# Edits to a minibinder against an Amycolatopsis recombinase family protein

The target is a recombinase family protein from *Amycolatopsis magusensis*, or possibly one domain of it.

Target sequence: MQSPPCKQAFGYLQVKADSPDEVVQQTEHALREFAADHDLQLTDLFFDDGTGSRQAFDAMVIELQQQRTTHVLVPSMRHFARNPLLQNMMLDRLRHAADAQVLELFDEETS

Starting binder: MTREEKIEILKKVLEVKPKDGKLSEEAEKIADQAIEIVTEELPEKSKQAIVIYNNWKNNGTDLFLFLLKLKFLARQLLAQ

The two are predicted to dock like this:
Amino acid sequence: MQSPPCKQAFGYLQVKADSPDEVVQQTEHALREFAADHDLQLTDLFFDDGTGSRQAFDAMVIELQQQRTTHVLVPSMRHFARNPLLQNMMLDRLRHAADAQVLELFDEETS
Amino acid sequence: MTREEKIEILKKVLEVKPKDGKLSEEAEKIADQAIEIVTEELPEKSKQAIVIYNNWKNNGTDLFLFLLKLKFLARQLLAQ
């Protein structure tokens, strides 16, 4: 991979065992385009199986720290958790552990 | 393994699908070859894929997550 002209970003997707490959690929493509629109390059994608396991999230935090990556992309915060309190706790973990912020593809703009 | 052979294996793995939560011997060989290629070409990004792969090989779990991660890495290499 040649040196990127822009900052790197990771993606995080919650997927179910019956998810069609086509849907996952379409979501991956959307994340890549969203990253490009924000002057970011999507360089890694982490998959959560929705069981409540934090294995994929913990792995992402470690990689964010090691790669000094400060952007995480999701389609929506529901890919982290359905409970807003848990969503905020995960955002705090990302901010404090990796100095990382989350961008949502389908969030409403605030500016 | 030549560049062309690696590309062919990566393309084949994109078409791998489980039947009844398992892979045929042929599909399993393709997946084994593909994880070896991605580990060589993307050593830092393959760390989690290796963990998931080992879970599948040792416990028979997480095949679906393994294939998703493997295919993502394969697509990344093919796009270069």

All structures, and all judgments of whether an edit raises, lowers or preserves binding, are computed rather than measured.

## D62F/F72L

D62F/F72L is a predicted regression from the starting design. Binder residue 62, in a loop, trades an unfavorable approach to target Asp49 for packing against target Val15, Lys16 and Ala17. In binder helix 4, Leu72 keeps target Asp44 and Leu45 but loses Glu28 and Phe47. The binder shifts, and its Lys47 loses a salt bridge to target Glu63. Either edit could be responsible.

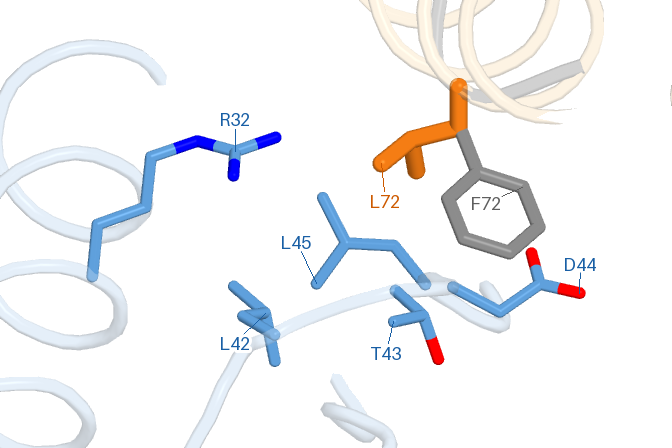
F72L near target Thr43, Asp44 and Leu45, with the old binder laid onto the new pose (old side chain gray, new orange, target residues blue). The close-ups each come from a single predicted structure, whose polar contacts are dashed; the text follows the consensus of the predictions, so the two can differ.

## F64K/F72R

After F64K/F72R, the binder is expected to hold the target far more loosely than the starting design does. Binder Phe64 originally rests on the target's Val15–Ala17 loop, and Phe72 on target Glu28, Asp44, Leu45 and Phe47. The mutant cannot be placed reliably, perhaps because flexible, charged chains are poor substitutes for these rings.

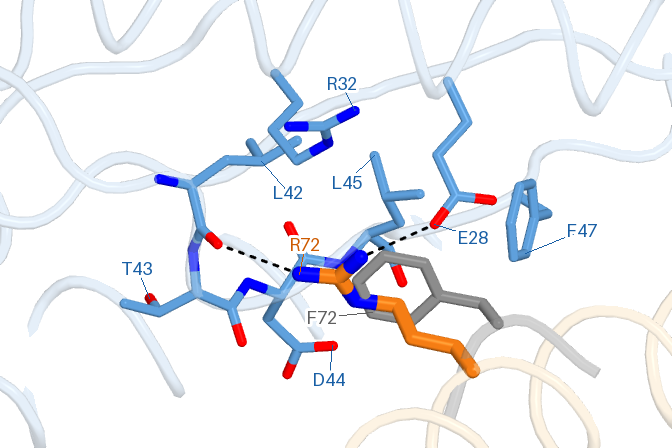
F72R with target Glu28, Asp44, Leu45 and Phe47.

## K45N/L68A

The binder is altered by K45N/L68A, and its predicted grip tightens. In binder helix 3, Lys45 hydrogen-bonds to the backbone of target Thr43, whereas Asn45 lies against target Asp44. In helix 4, Ala68 retains target Phe47 but gives up the leucine's contacts with target Val15 and Val24. Binder Lys47 gains packing on target Glu63. The contacts do not clearly explain the improvement, and neither edit is isolated. Both are carried forward.

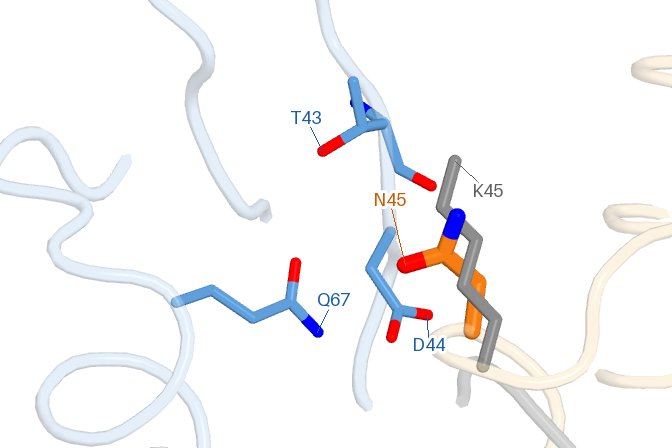
K45N with target Thr43, Asp44 and Gln67.

## L65V/K69L

Following L65V/K69L, the binder is predicted to bind much less tightly than the best design so far. Binder Leu65 lies along target Phe47, Asp48 and Asp49, and the shorter valine misses Asp48. Binder Leu69 still touches target Phe47 but cannot form the lysine's salt bridge to target Asp44 or its hydrogen bond to the target Leu45 backbone. Both losses may contribute.

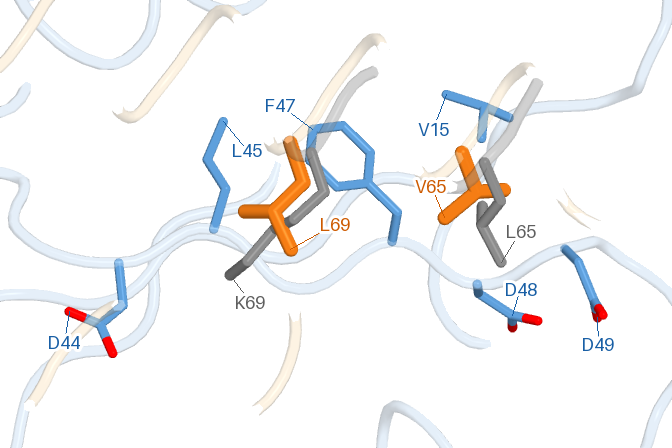
L65V/K69L with target Asp44, Leu45, Phe47, Asp48 and Asp49.

## E44Q/K71W

The model predicts that E44Q/K71W greatly weakens the interface. Binder residue 44 only grazes target Glu63 and Gln67, as either glutamate or glutamine. In binder helix 4, Trp71 rests against target Asp21, where the lysine forms a salt bridge. Losing that charge pair is the likelier cause, although the edits are not separated.

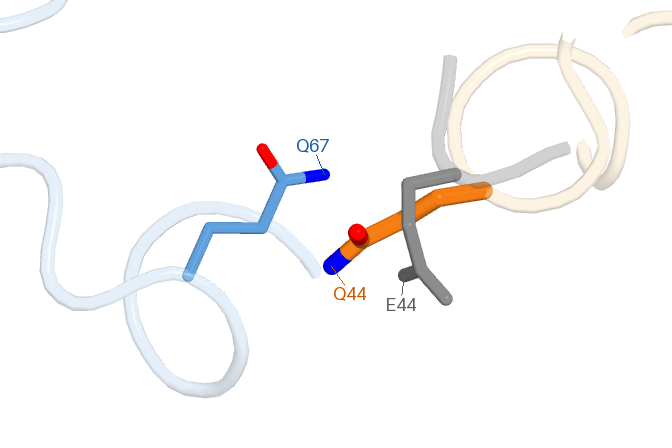
E44Q with target Gln67.

## F72Y

F72Y leaves predicted binding about level with the best design so far. Binder Tyr72 preserves the ring's packing on target Glu28, Asp44, Leu45 and Phe47. Its contact with target Arg32 disappears, as does the hydrogen bond from binder Gln76 to that arginine. The site appears to tolerate a hydroxyl, but the edit is not retained here.

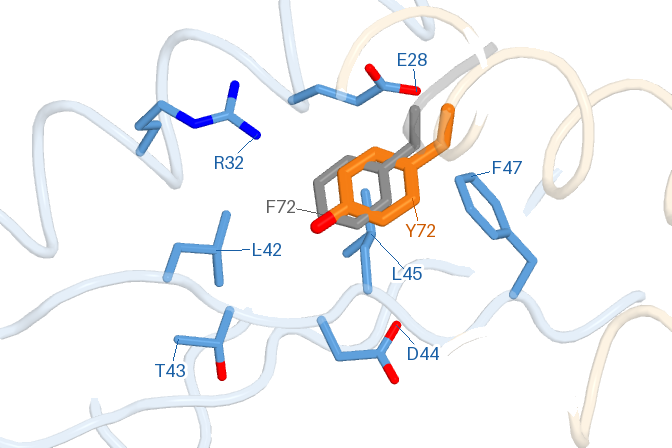
F72Y with target Glu28, Arg32, Asp44, Leu45 and Phe47.

## F72R

After F72R alone, the modelled hold on the target is far looser, and no dependable binding arrangement emerges. Arginine might be expected to pair with target Glu28 or Asp44, but the site also contains target Leu45, Phe47 and the positively charged Arg32. Nearby acids evidently do not compensate for removing the binder's ring.

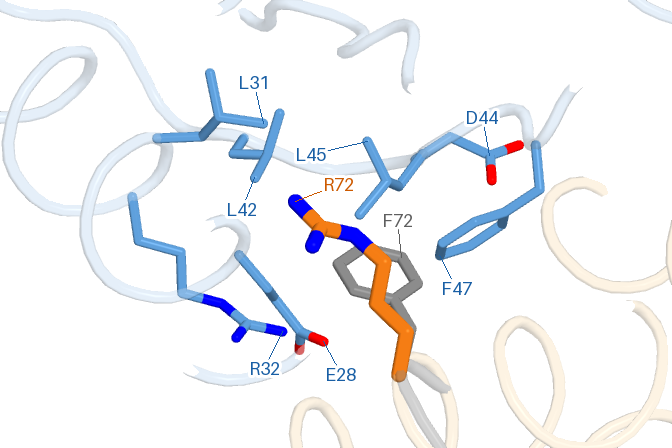
F72R with target Glu28, Arg32, Asp44 and Phe47, the mutant laid onto the earlier design's pose.

## L65Q

L65Q loosens the binder's predicted grip. Binder Gln65 gains a hydrogen bond to the backbone of target Val15 but loses target Asp48. Binder Phe64 also leaves target Val15 and Lys16, and binder Phe72 leaves target Phe47. The new polar contact seems not to repay the surrounding packing that leucine supports.

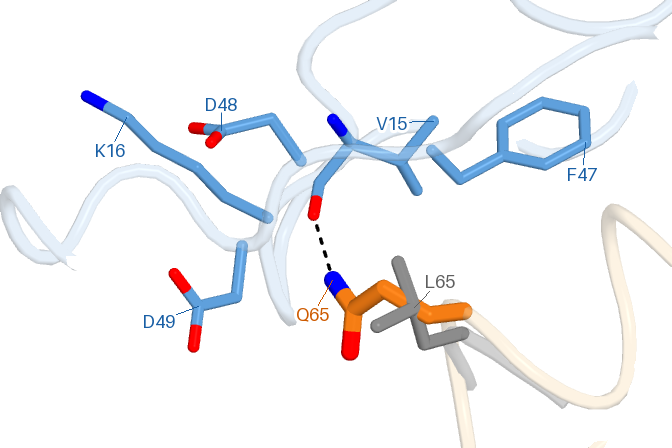
L65Q with target Val15, Lys16, Phe47, Asp48 and Asp49.

## F64G/F72Y

Following F64G/F72Y, the binder is expected to bind less tightly. Binder Gly64 has no lasting contact with the target, leaving the Val15–Ala17 loop without its partner ring, while Tyr72 packs as it does in the single mutant. Because F72Y alone is roughly neutral, F64G probably accounts for the decline. Glycine may also destabilize binder helix 4.

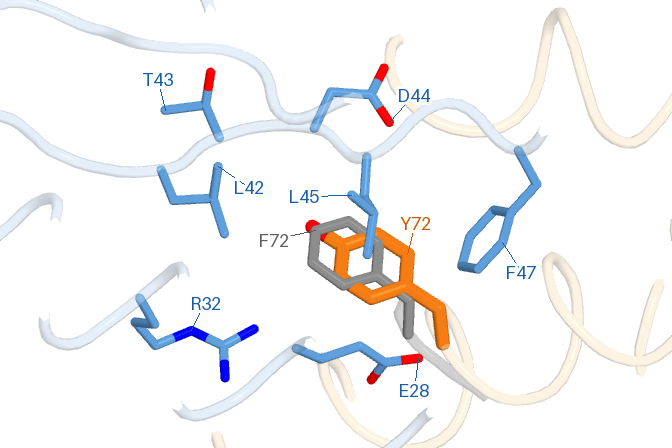
F72Y with target Glu28, Asp44, Leu45 and Phe47.

## F72H

In the model, F72H weakens the interface. Binder His72 hydrogen-bonds to target Glu28 and still covers target Leu45 and Phe47, but no longer reaches Arg32 or Asp44. Binder Gln76 also loses its bond to target Arg32. A smaller, more polar ring appears to fill this site less well, even with an added hydrogen bond.

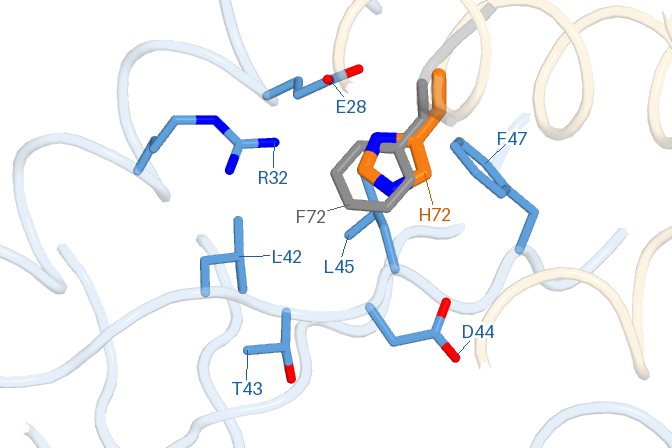
F72H with target Glu28, Arg32, Asp44, Leu45 and Phe47.

## F72H/R75N

F72H/R75N is a large predicted regression from the best design so far. Binder Arg75, in helix 4, normally lies against target Gln25 and forms a salt bridge with target Glu28, which the short, neutral asparagine cannot do. The mutant has no reliably modelled position. Since F72H alone is less damaging, the arginine probably matters, at least alongside His72.

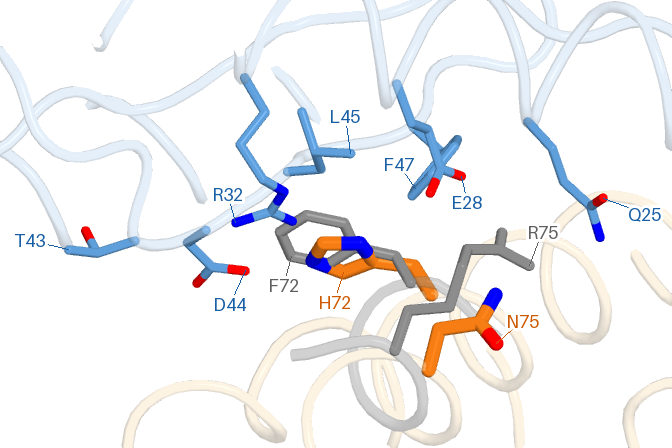
F72H/R75N with target Gln25, Glu28, Leu45 and Phe47.

## Q48L/D62N

After Q48L/D62N, the binder is predicted to hold on more loosely. Binder Gln48, in helix 3, rests on target Phe46 and hydrogen-bonds to the backbone of target Phe47. The mutant docks differently, with Leu48 against target Asp21 and Val24, and binder Asn62 bonding to the Phe47 backbone instead. Leucine's inability to make that bond may encourage the rearrangement, but neither edit is isolated.

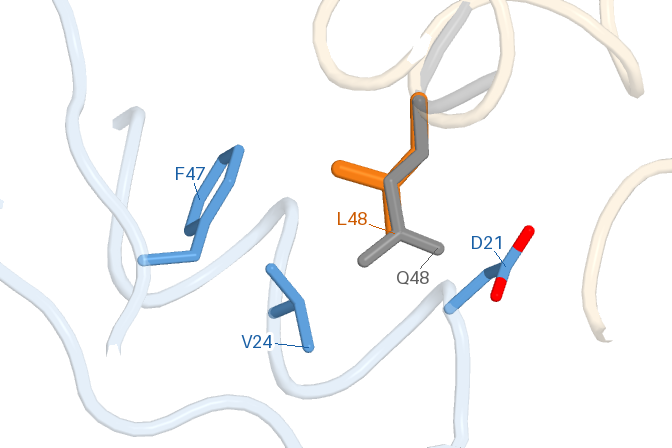
Q48L with target Asp21, Val24 and Phe47, the old binder laid onto the new pose.

## F64Y/K71M

The binder is altered by F64Y/K71M, and its computed grip loosens. Binder Tyr64 keeps target Ala17 but loses Val15 and Lys16. The uncharged binder Met71 forfeits the salt bridge to target Asp21 and finds no stable replacement. Poorer loop packing and the missing charge pair are both plausible causes.

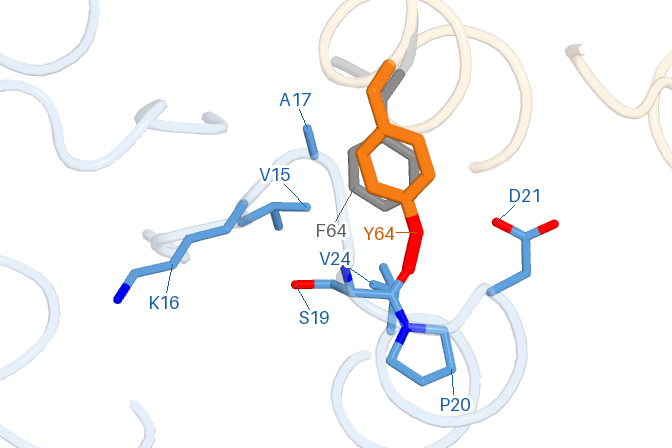
F64Y with target Val15, Lys16, Ala17 and Asp21.

## F72I

Following F72I, the binder is expected to bind far less tightly. The mutant cannot be positioned with confidence, so nothing definite replaces binder Phe72's packing around target Leu45 and Phe47. Isoleucine is hydrophobic, but shorter and branched near the backbone. The result suggests that this site needs the reach and flat face of a large ring.

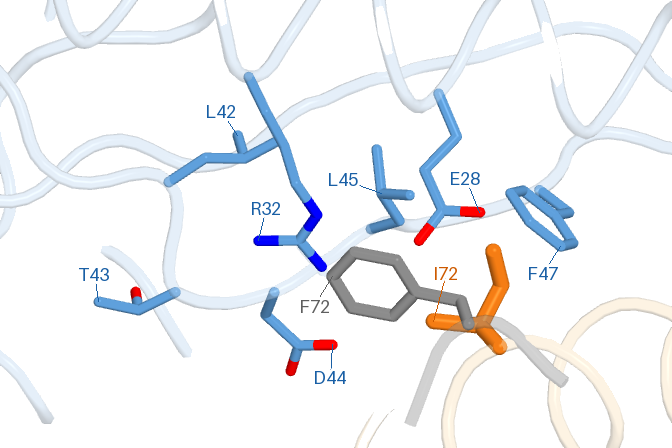
F72I with target Glu28, Asp44, Leu45 and Phe47.

## D62Q

The model predicts that D62Q strengthens the interface. Binder Asp62 places a negative charge beside target Asp49, whereas Gln62 hydrogen-bonds to that residue. Replacing repulsion with a neutral donor, while leaving the binder in place, probably explains the gain. D62Q joins K45N/L68A in the best design so far.

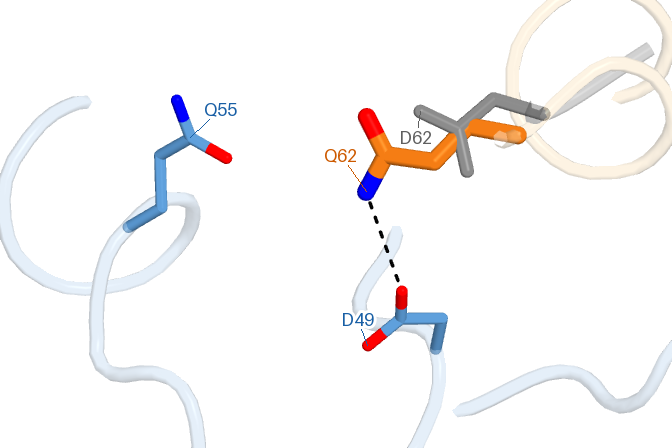
D62Q with target Asp49 and Gln55.

## F72Y/Q76K

F72Y/Q76K is a predicted improvement on the best design so far. Binder Tyr72 touches the same target residues as the phenylalanine. In binder helix 4, Lys76 gives up the glutamine's hydrogen bonds to target Arg32 and the Thr43 backbone, and only brushes Thr43. These contacts do not explain the gain. The earlier neutrality of F72Y points toward Q76K or the combination, though the background has since changed. Both edits are carried forward.

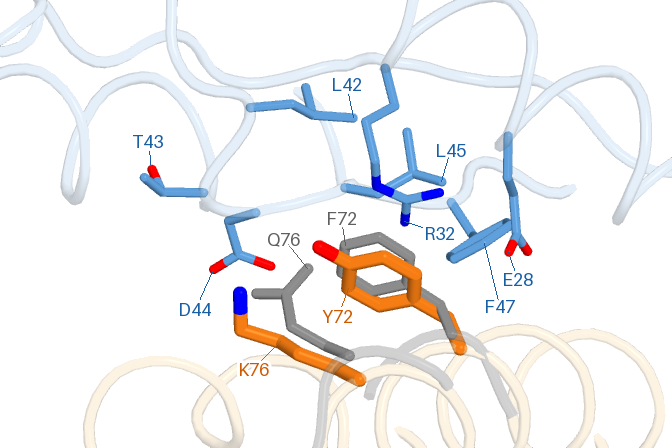
F72Y/Q76K with target Glu28, Arg32, Thr43, Asp44 and Phe47.

## K69M

After K69M, the predicted hold on the target is much looser. Binder Met69 maintains packing on target Phe47 but loses the salt bridge to target Asp44 and the hydrogen bond to the target Leu45 backbone. Binder Lys47 also loses its bond to target Gln66. Methionine approximates lysine's shape, so this single edit implicates the charged amino group, consistent with L65V/K69L.

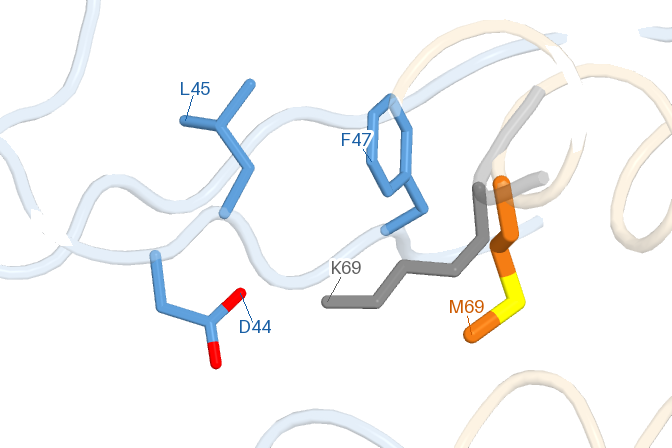
K69M with target Asp44, Leu45 and Phe47.

## Q62H/Y72L

Q62H/Y72L sharply loosens the modelled grip. Binder His62 abandons target Asp49 for Val15, Ala17, Ser19 and Asp21, while binder Leu72 loses target Glu28 and Phe47 and moves toward Thr43. The binder shifts, breaking the salt bridge between its Lys47 and target Glu63. As in D62F/F72L, a ring at 62 with leucine at 72 gives new contacts that apparently fail to offset those lost.

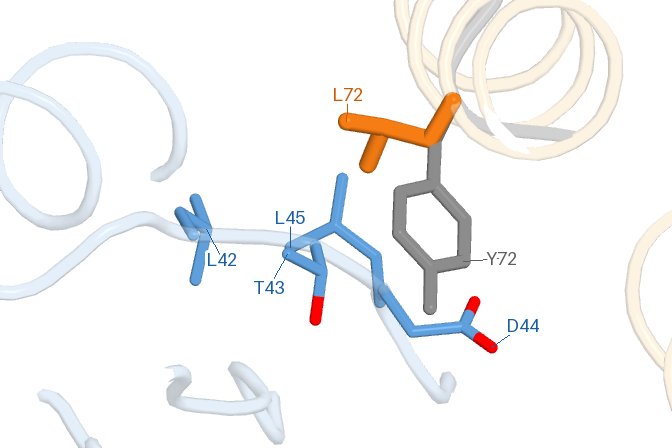
Y72L with target Thr43, Asp44 and Leu45, the old binder laid onto the new pose.

## E44D/Y72E

Following E44D/Y72E, the binder is predicted to bind much less tightly. Binder residue 44 moves away from the like charge of target Glu63 and makes only marginal contact. Binder Glu72 still touches target Glu28, Leu45 and Phe47 but loses target Asp44. Replacing a ring with a carboxylate near these acids is the probable cause, although it is not tested alone.

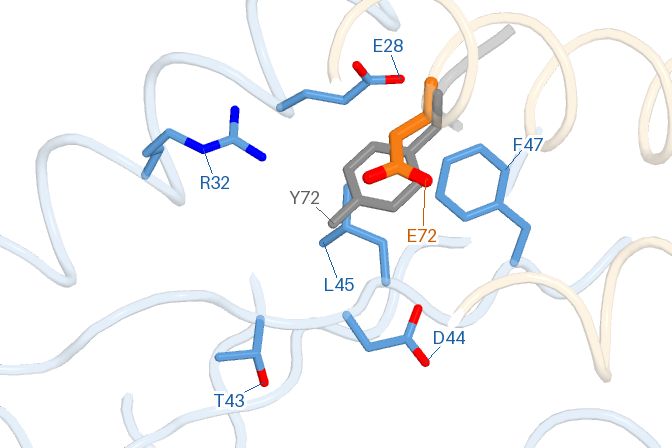
Y72E with target Glu28, Asp44, Leu45 and Phe47.

## The final design

The best design overall carries K45N/D62Q/L68A/F72Y/Q76K. It is predicted to bind far better than the starting design, and its interface is modelled with confidence.

Final binder: MTREEKIEILKKVLEVKPKDGKLSEEAEKIADQAIEIVTEELPENSKQAIVIYNNWKNNGTQLFLFLAKLKYLARKLLAQ

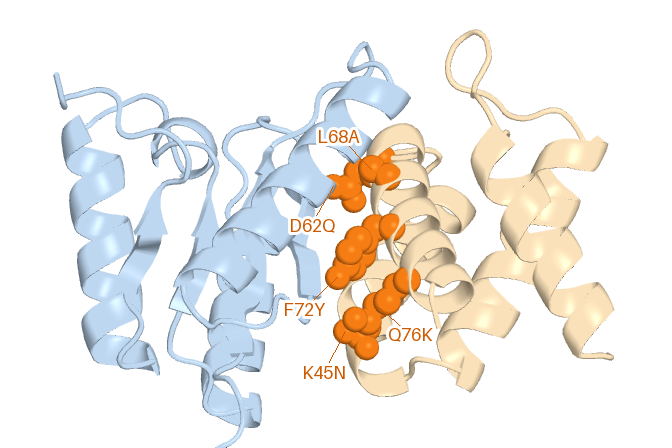
The whole final complex, with the target pale blue, the binder pale orange and side chains that differ from the start as orange spheres.

## What the predictions favor for this target

The predictions favor a binder that lays helix 4 across the target's Asp44–Asp48 strand, combining nonpolar packing with positive charges aimed at target acids. Binder position 72 is best served by phenylalanine or tyrosine over target Glu28, Asp44, Leu45 and Phe47. Binder Phe64 covers the target's Val15–Ala17 loop, and binder Leu65 lies along target Phe47–Asp49. Alanine suffices at binder position 68, at least together with Asn45.

Among the charges, binder Lys69 has the clearest support, engaging target Asp44 and the Leu45 backbone. Binder Lys71 pairs with target Asp21 and binder Arg75 with target Glu28, though both are changed only in double mutants. From helix 3, binder Lys47 pairs with target Glu63, and binder Gln48 bonds to the target Phe47 backbone. At binder position 62, glutamine is favored as a neutral donor to target Asp49. Binder Lys76 accompanies a gain without an evident role.

The predictions disfavor an acid at binder position 62, uncharged replacements for the interface lysines and arginine, loss of the packing at 64 or 65, and histidine, aliphatic or charged residues at 72. New contacts that come with a displaced binder give no predicted benefit in these mutants.